Side-chain replacements in a minibinder against a PadR family regulator

The target was the transcription regulator PadR N-terminal domain-containing protein from Bacillota.

Target sequence: MNIQFKKGVLDLCVLALTAREDRYGYELAVAISSKFEVAVGSVYPLLNRLTLEGYFSTYLRESREGPPRKYYKLTALGQNHLEELILEWRSFTVSVDQLIKEGVEG

Starting binder sequence: EPLEASLVFNSKKKEVIVDTNLDGITINVYRKVDGKWYKTTVDGSSAEVTFDELPEEIVVKIYKAGSNIDLGYADFVPDPDKEISEYDFDYDN

The predicted pose of the binder on its target:
């Protein structure tokens, strides 16, 4: 997948994964890496950037049998951005599908 | 004095090195191997931890000794193709 597509799409995916449930960094990184050809370690800078932009807040959660985890919680600004990105993605995919059909089916 | 720390991972040596500007801190190095977490605790101003095998994930947490006051946090996945990696701590707790 083109790196430019991956960057814009990864923002959408990471924000979407936190919409119903706070998630920690490794969990998000593995989920993204399982669907895309990106290294797990490349997702952490993305999470940090989205946090600096105000789309996430973070908190540490202690664990009984593991390390404390840094959880990412979608902010109100983040929820609004996610909704915007979903609309843009759906418009984009409709346009791409229309052009593919036009070119292939004539 | 605010914490200033460096975190260096060597994938060939399977080693984490943490150096800080403070004395009297506790450095916890957590690693996940075969689905299980292991913890090494080092009291002082620095830690050097070597692993038997490349972990799936590493977390480093720095505390003020004798308290639950968090000073620094780092969470990363070792890259086997990159011999030396440097990571930043999150100091916002």
């Amino acid at each position: 997948m083109n790196i430019q597509f991956k960057k814009g799409v990864l923002d959408l995916c990471v924000l979407a994964l936190t919409a119903r449930e706070d998630r920690y960094g490794y969990e998000l990184a593995v989920a993204i890496s399982s669907k895309f050809e990106v290294a797990v370690g490349s997702v952490y800078p993305l999470l940090n950037r989205l946090t600096l932009e105000g789309y996430f807040s973070t908190y540490l959660r202690e664990s009984r049998e593991g390390p404390p985890r840094k959880y990412y919680k979608l902010t109100a600004l983040g929820q609004n951005h996610l909704e915007e990105l979903i609309l843009e993605w759906r418009s984009f995919t409709v346009s791409v599908d229309q052009l593919i059909k036009e070119g292939v089916e004539g | 004095e605010p914490l200033e720390a460096s975190l260096v991972f060597n994938s060939k040596k399977k080693e984490v090195i943490v150096d800080t500007n403070l004395d009297g801190i506790t450095i916890n190095v957590y690693r996940k191997v075969d689905g299980k977490w292991y913890k090494t605790t080092v009291d002082g101003s620095s830690a050097e931890v070597t692993f038997d095998e490349l972990p799936e994930e590493i977390v480093v947490k720095i505390y003020k000794a004798g308290s639950n006051i968090d000073l620094g946090y780092a969470d990363f996945v070792p890259d086997p193709d990159k011999e030396i990696s440097e990571y930043d701590f999150d100091y916002d707790n």

Every structure and binding outcome here was predicted by computation, and none was measured.

Trial 1. E56V/K61F changed two residues on strand 6 of the binder. E56 had no steady partner, while K61 lay against target P68. The pair ranked worse than the starting design, which remained the baseline. The variant could not be placed on the target with confidence, so neither replacement could be singled out.

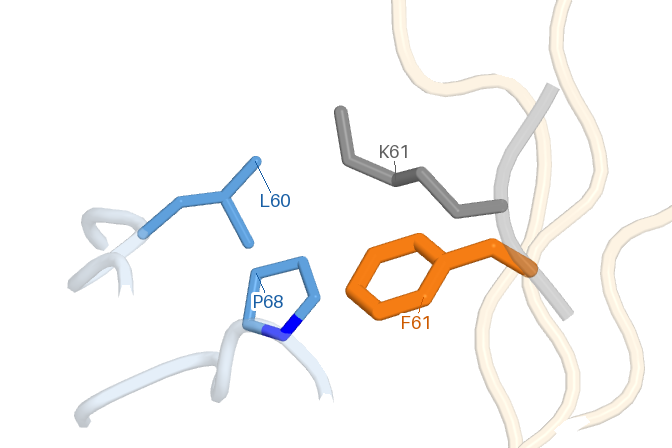
K61F beside target L60 and P68, with the old side chain in gray, the new one in orange and target residues in blue. Throughout, dashed lines are the polar contacts of just the one model drawn; the discussion ignores those that don't recur across predictions.

Trial 2. D70Q put a neutral amide in place of a loop aspartate that grazed target L60. The modelled interaction got weaker, and D70 stayed. No reliable pose emerged to explain why so marginal a contact mattered.

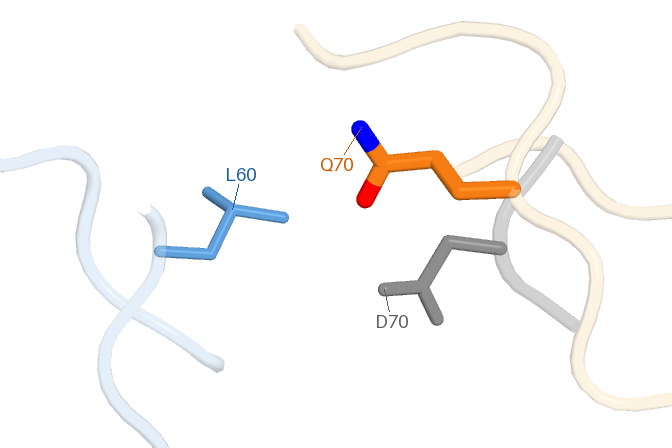
D70Q near target L60.

Trial 3. E56D shortened an acidic side chain on strand 6 that had no lasting contact with the target. The ranking was about the same, and the baseline was kept. The aspartate only brushed target Y26, apparently too lightly to matter.

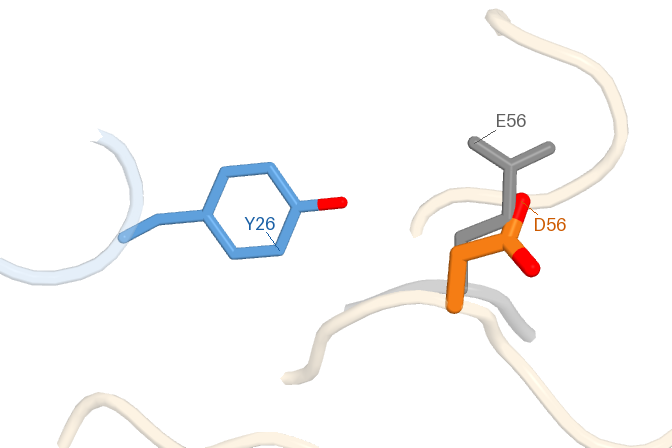
E56D near target Y26.

Trial 4. On strand 7, D75M exchanged an aspartate resting against target Y44 for a longer, nonpolar side chain. This variant was predicted to bind more weakly and was dropped. Methionine often suits an aromatic neighbour, but the complex was too uncertain to show why it fell short here.

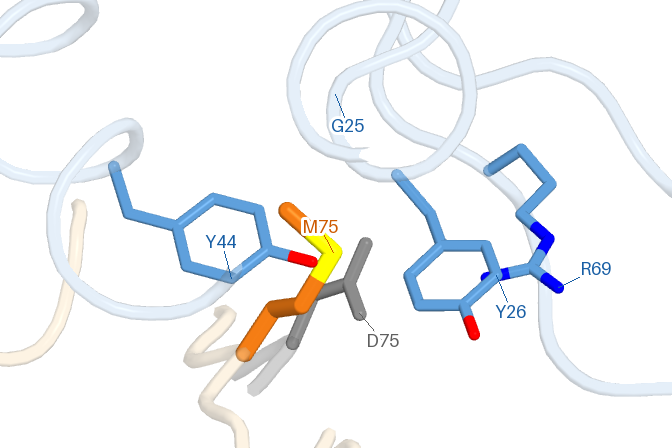
D75M with target G25, Y26, Y44 and R69.

Trial 5. E57K reversed the charge of a strand 6 glutamate that packed against target Y26 and formed a salt bridge with target R69. It ranked worse, so E57 was retained. No dependable binding arrangement remained, plausibly because lysine turned attraction to the arginine into repulsion.

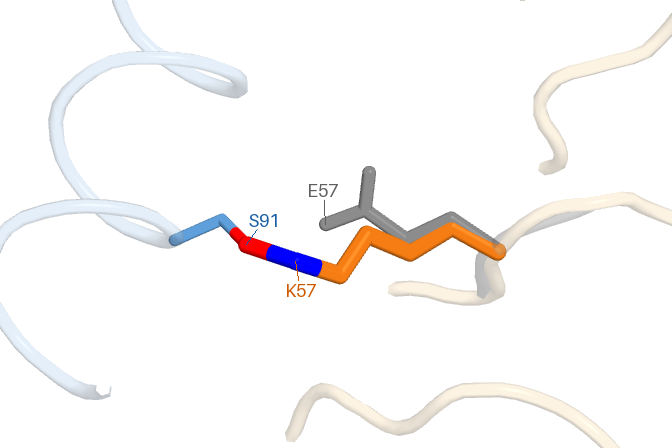
E57K and target S91, with the old binder laid onto the new pose.

Trial 6. D92Y placed an aromatic ring in a loop near the binder's C terminus, where aspartate had only skimmed target T58. The design was predicted to bind far more tightly and became the baseline. Y92 packed against target L60, and covering that leucine with a broad ring probably supplied hydrophobic contact that a small, charged residue could not.

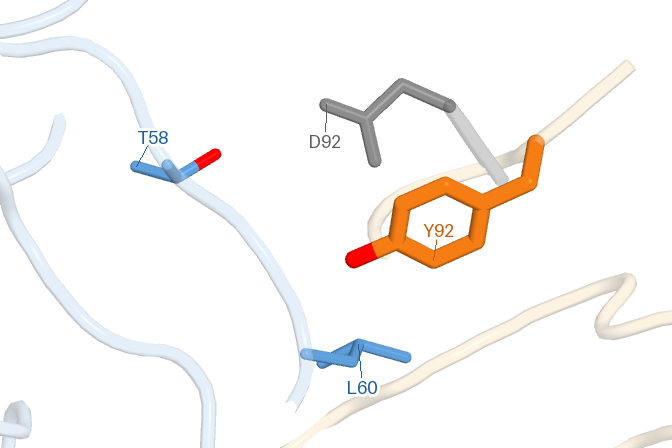
D92Y with target T58 and L60.

Trial 7. Y92I swapped the tyrosine lying on target L60 for a branched aliphatic residue. The modelled interaction got weaker, and Y92 stayed. Isoleucine still reached the leucine, and binder D75 gained a salt bridge to target R69. Simply touching L60 therefore seemed insufficient, and the ring's size or flat shape probably mattered.

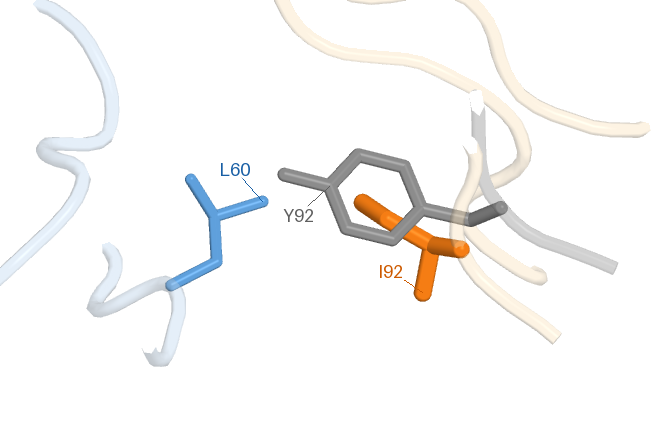
Y92I beside target L60.

Trial 8. E57Q/V77I neutralized the glutamate that met target Y26 and R69, and enlarged a loop valine that also leaned on Y26. The pair ranked far worse and was set aside. I77 spread across target Y26, V40, G41 and Y44, while Q57 kept Y26 but lost the salt bridge. Binder Y73 also lost its packing on target R69 and its hydrogen bond to the backbone of target K70. These losses probably outweighed the added packing, though the two replacements were not tested separately.

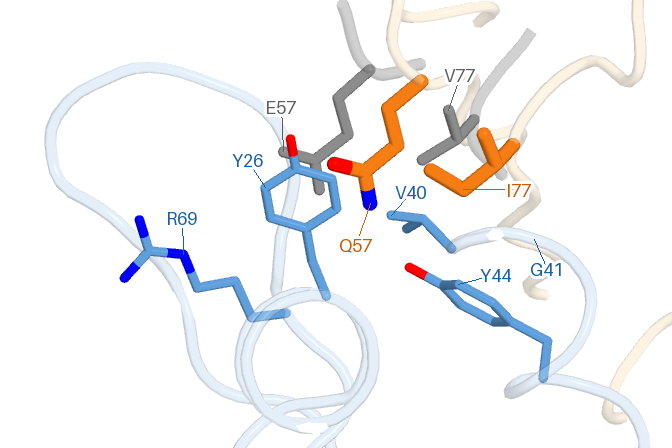
E57Q/V77I with target Y26, V40, G41, Y44 and R69.

Trial 9. G44S added a small polar side chain to a binder loop position with no regular target contact. Predicted binding was essentially unchanged, and the baseline stood. Serine found no partner either, as might be expected away from the interface.

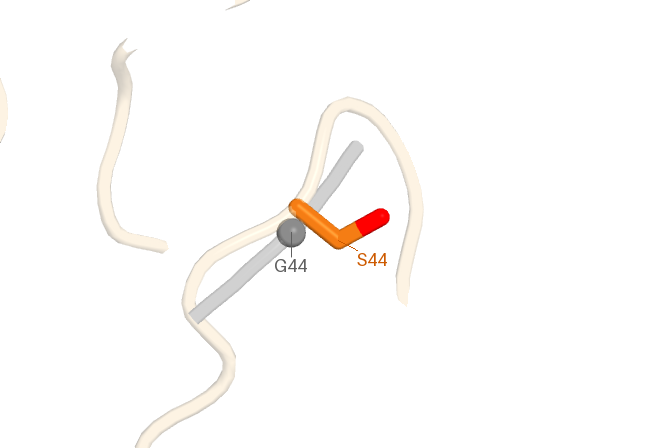
G44S, with no target residue close enough to draw.

Trial 10. E57A cut back to a methyl group the side chain that touched target Y26 and paired with target R69. The variant was predicted to bind more weakly and was not kept. Alanine still met Y26, but the salt bridge vanished, as did the packing of binder Y73 on R69. Binder D70 no longer sat close to the like charge of target E62, yet any relief seemed too small to offset the loosened hold on the arginine.

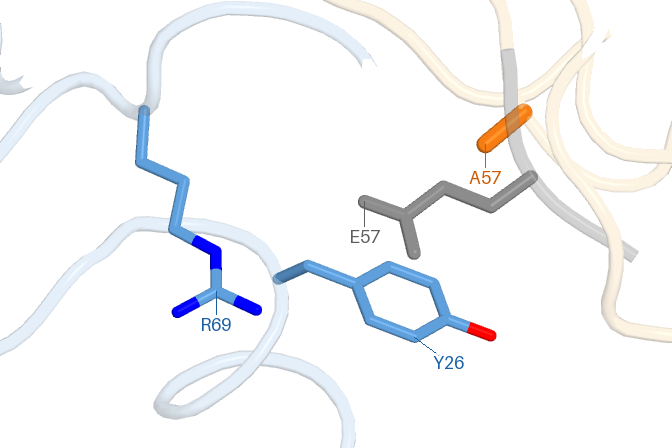
E57A with target Y26 and R69.

Trial 11. Y92V put a small branched residue where the ring covered target L60. The modelled interaction got far weaker, leaving Y92 in place. Valine still touched the leucine, but binder Y73 lost its hydrogen bond to the target K70 backbone, and binder D75 left target Y44 while gaining a salt bridge to target R69. The order of tyrosine, then isoleucine, then valine suggested that a larger surface here helped seat the whole interface.

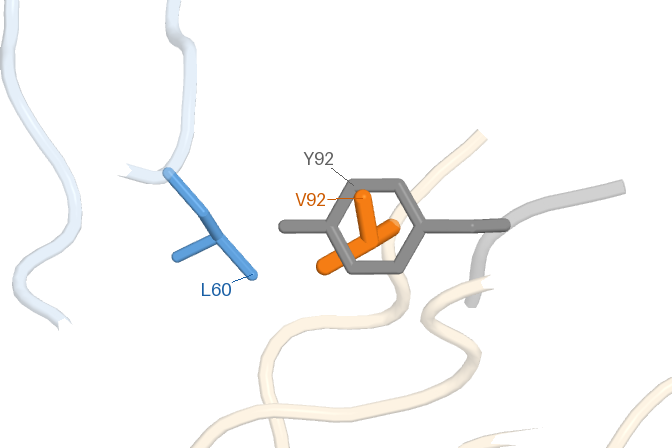
Y92V beside target L60.

Trial 12. E56Q removed the charge from a glutamate that, in this baseline, just grazed target Y26. The design ranked about level and was not adopted. Glutamine made no steady contact. Together with E56D, this suggested that neither charge nor exact length mattered much among these polar residues.

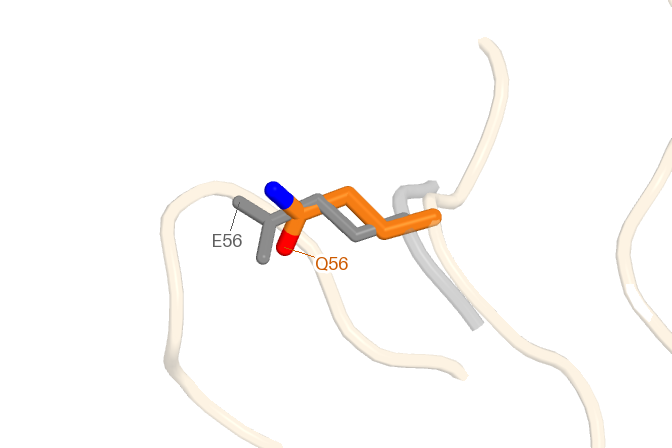
E56Q, with no target residue near enough to show.

Trial 13. Y30W/D70I enlarged a strand 3 ring that lay on target P67 and P68, and replaced the loop aspartate that now rested on target L60, near the negative charge of target E62. The pair ranked better and became the baseline. W30 covered target G66 and P67, while I70 packed on L60 without the charge conflict. Tryptophan may have fitted the glycine and proline surface well, or isoleucine may have suited the leucine, but neither was tested alone. Charge removal by itself seemed an incomplete explanation, given D70Q.

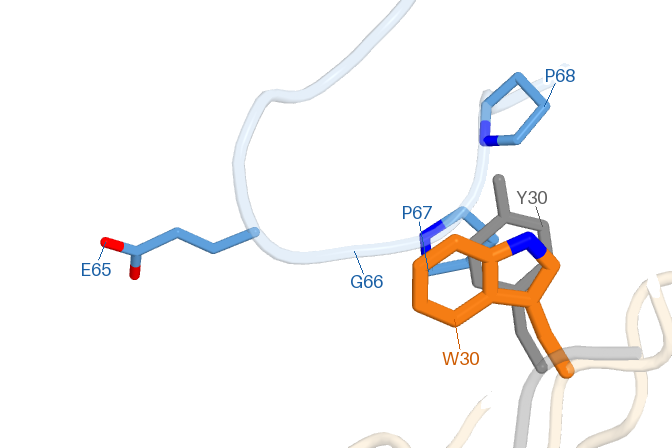
Y30W with target E65, G66, P67 and P68.

Trial 14. F76V shrank a strand 7 phenylalanine that made only glancing contact with target Y44. The variant was predicted to bind more weakly, and F76 stayed. Valine had no steady target contact. Binder D75 gained a hydrogen bond to target Y44 and a salt bridge to target R69, but target K70 lost its backbone hydrogen bond with binder Y73 and its packing with binder D90. The phenylalanine may have helped indirectly, by holding its strand in position.

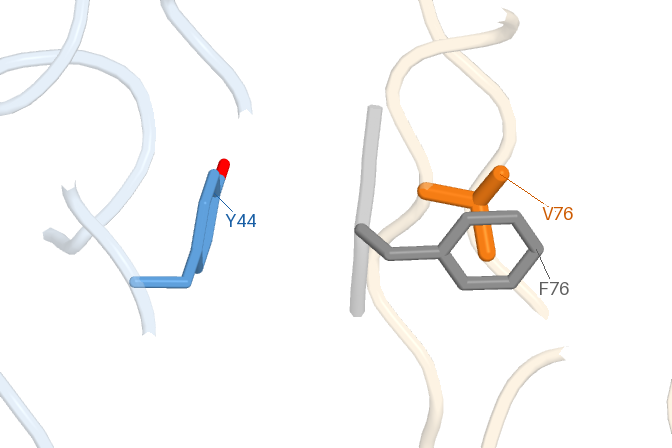
F76V near target Y44.

Trial 15. E57D kept the negative charge but shortened the side chain that engaged target Y26 and R69. It ranked worse, and the baseline kept its glutamate. Aspartate preserved both the packing and the salt bridge, so the contacts alone did not explain the result. Glutamate's extra reach may have allowed a better geometry.

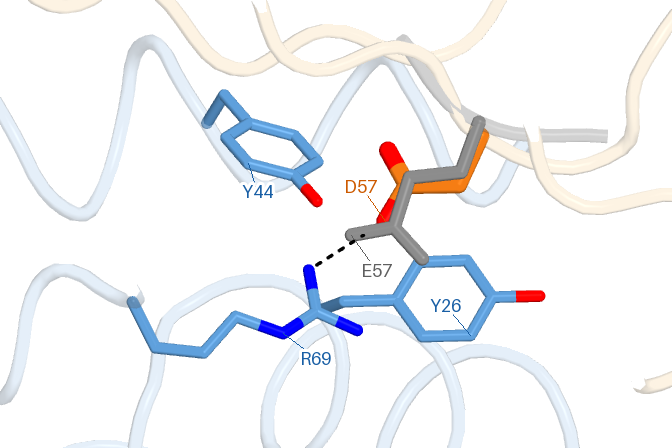
E57D with target Y26, Y44 and R69.

Trial 16. E57L/V59W made the partner of target Y26 and R69 nonpolar, and put a bulky ring on strand 6 where valine touched target P67. The modelled interaction got far weaker, and both replacements were discarded. The binder had no convincing placement. Loss of the acid, crowding at the proline or both could have been responsible.

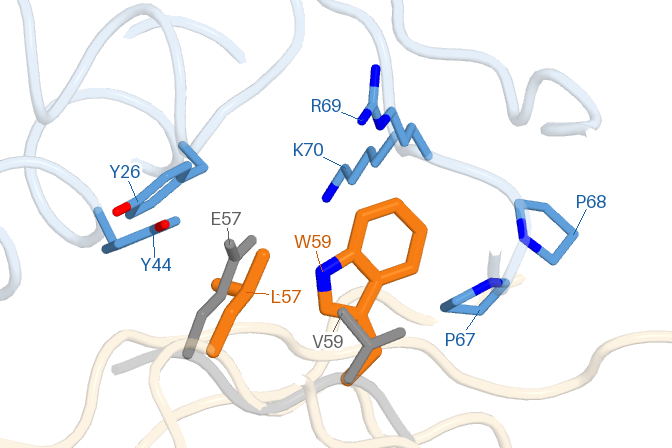
E57L/V59W with target Y26, Y44, P67, P68, R69 and K70.

Trial 17. W37D exchanged a strand 4 tryptophan, which lay against target P67 and R69, for a small acidic residue. The design was predicted to bind more tightly and became the baseline. D37 still touched P67, binder W30 and V59 now reached target P68, and binder K32 settled against target Y26. Removing the bulky ring probably let its neighbours fit more closely.

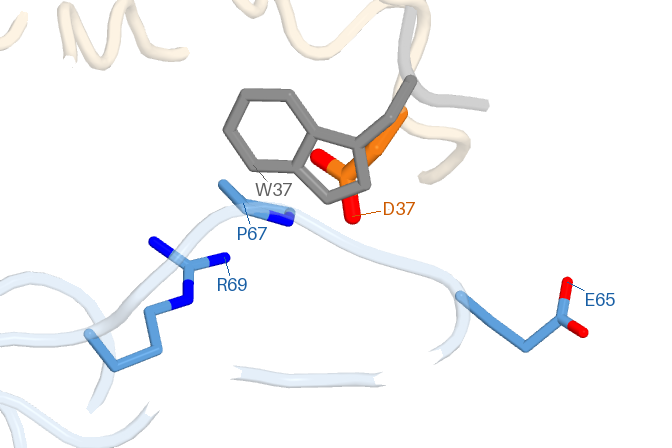
W37D with target E65, P67 and R69.

Trial 18. W30M/V59F replaced the ring spanning target G66, P67 and P68 with a flexible chain, and enlarged the valine that met both prolines. The pair ranked far worse and was dropped. M30 kept the prolines but lost G66, while F59 touched target P67 and R69. Binder K32, I70 and Y73 lost their packing on target Y26, L60 and R69, respectively. As in trial 16, bulk at position 59 may have displaced the binder, but the accompanying replacement left that uncertain.

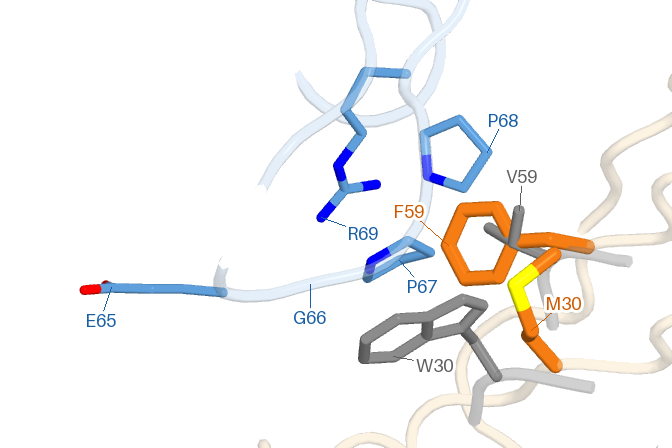
W30M/V59F with target E65, G66, P67, P68 and R69.

Trial 19. Y73Q replaced a strand 7 tyrosine that packed against target L60, P68, R69 and K70 and formed hydrogen bonds to the backbone of P68 and K70. The variant was predicted to bind far more weakly, and Y73 stayed. No trustworthy pose was found. Glutamine can form hydrogen bonds, but it probably could not reproduce the ring's combination of reach and packing.

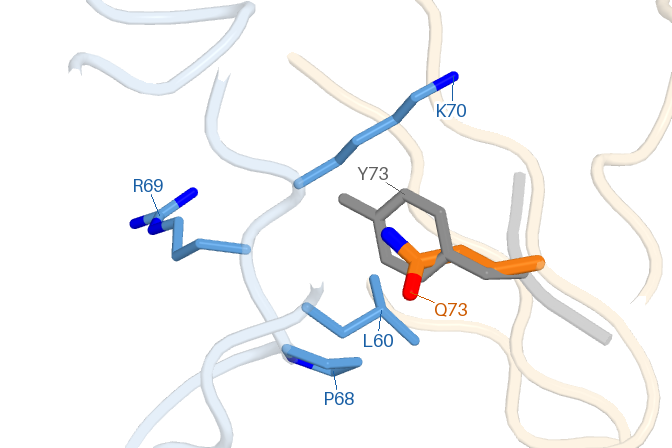
Y73Q with target L60, P68, R69 and K70.

The best design overall came from trial 17 and carried Y30W/W37D/D70I/D92Y. It ranked far better than the start, and its interface was predicted with confidence.

Final binder sequence: EPLEASLVFNSKKKEVIVDTNLDGITINVWRKVDGKDYKTTVDGSSAEVTFDELPEEIVVKIYKAGSNIILGYADFVPDPDKEISEYDFDYYN

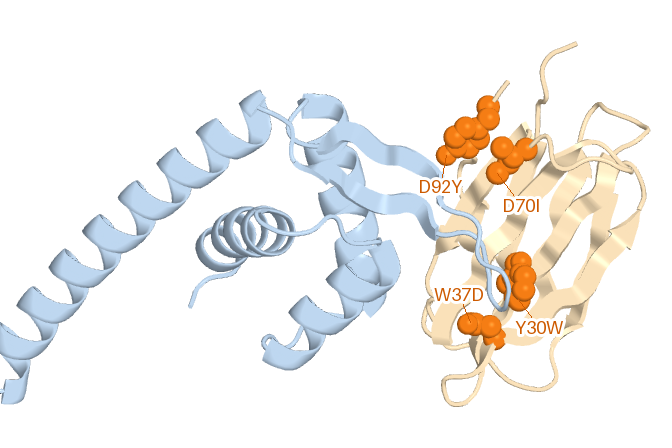
The whole final complex, with the target in pale blue, the binder in pale orange and the side chains that differ from the start as orange spheres.

The predictions favored a binder that fitted closely around the target's stretch from G66 to K70 and covered target L60. Binder Y73 was central, joining aromatic packing to backbone hydrogen bonds. At binder position 57, against target Y26 and R69, glutamate outranked every alternative tried, apparently for both its charge and its length. At position 92, tyrosine served target L60 better than aspartate, isoleucine or valine. W30 and I70 were favored as a pair, along with a small aspartate at 37 and the compact V59 beside the target prolines.

Around this core, the final model placed binder D75 on target Y44 and binder V77 on the helical patch of target Y26, V40, G41 and Y44. Binder K61 and D90 formed salt bridges with target E62 and K70, respectively. Binder positions 44 and 56 tolerated mild polar replacements without gain. The predictions argued against removing the binder's rings at 73, 76 or 92, against shortening, neutralizing or reversing the acid at 57, and against glutamine at 70 or methionine at 75. They also disfavored tryptophan at 37 and, less certainly, large aromatic residues at 59.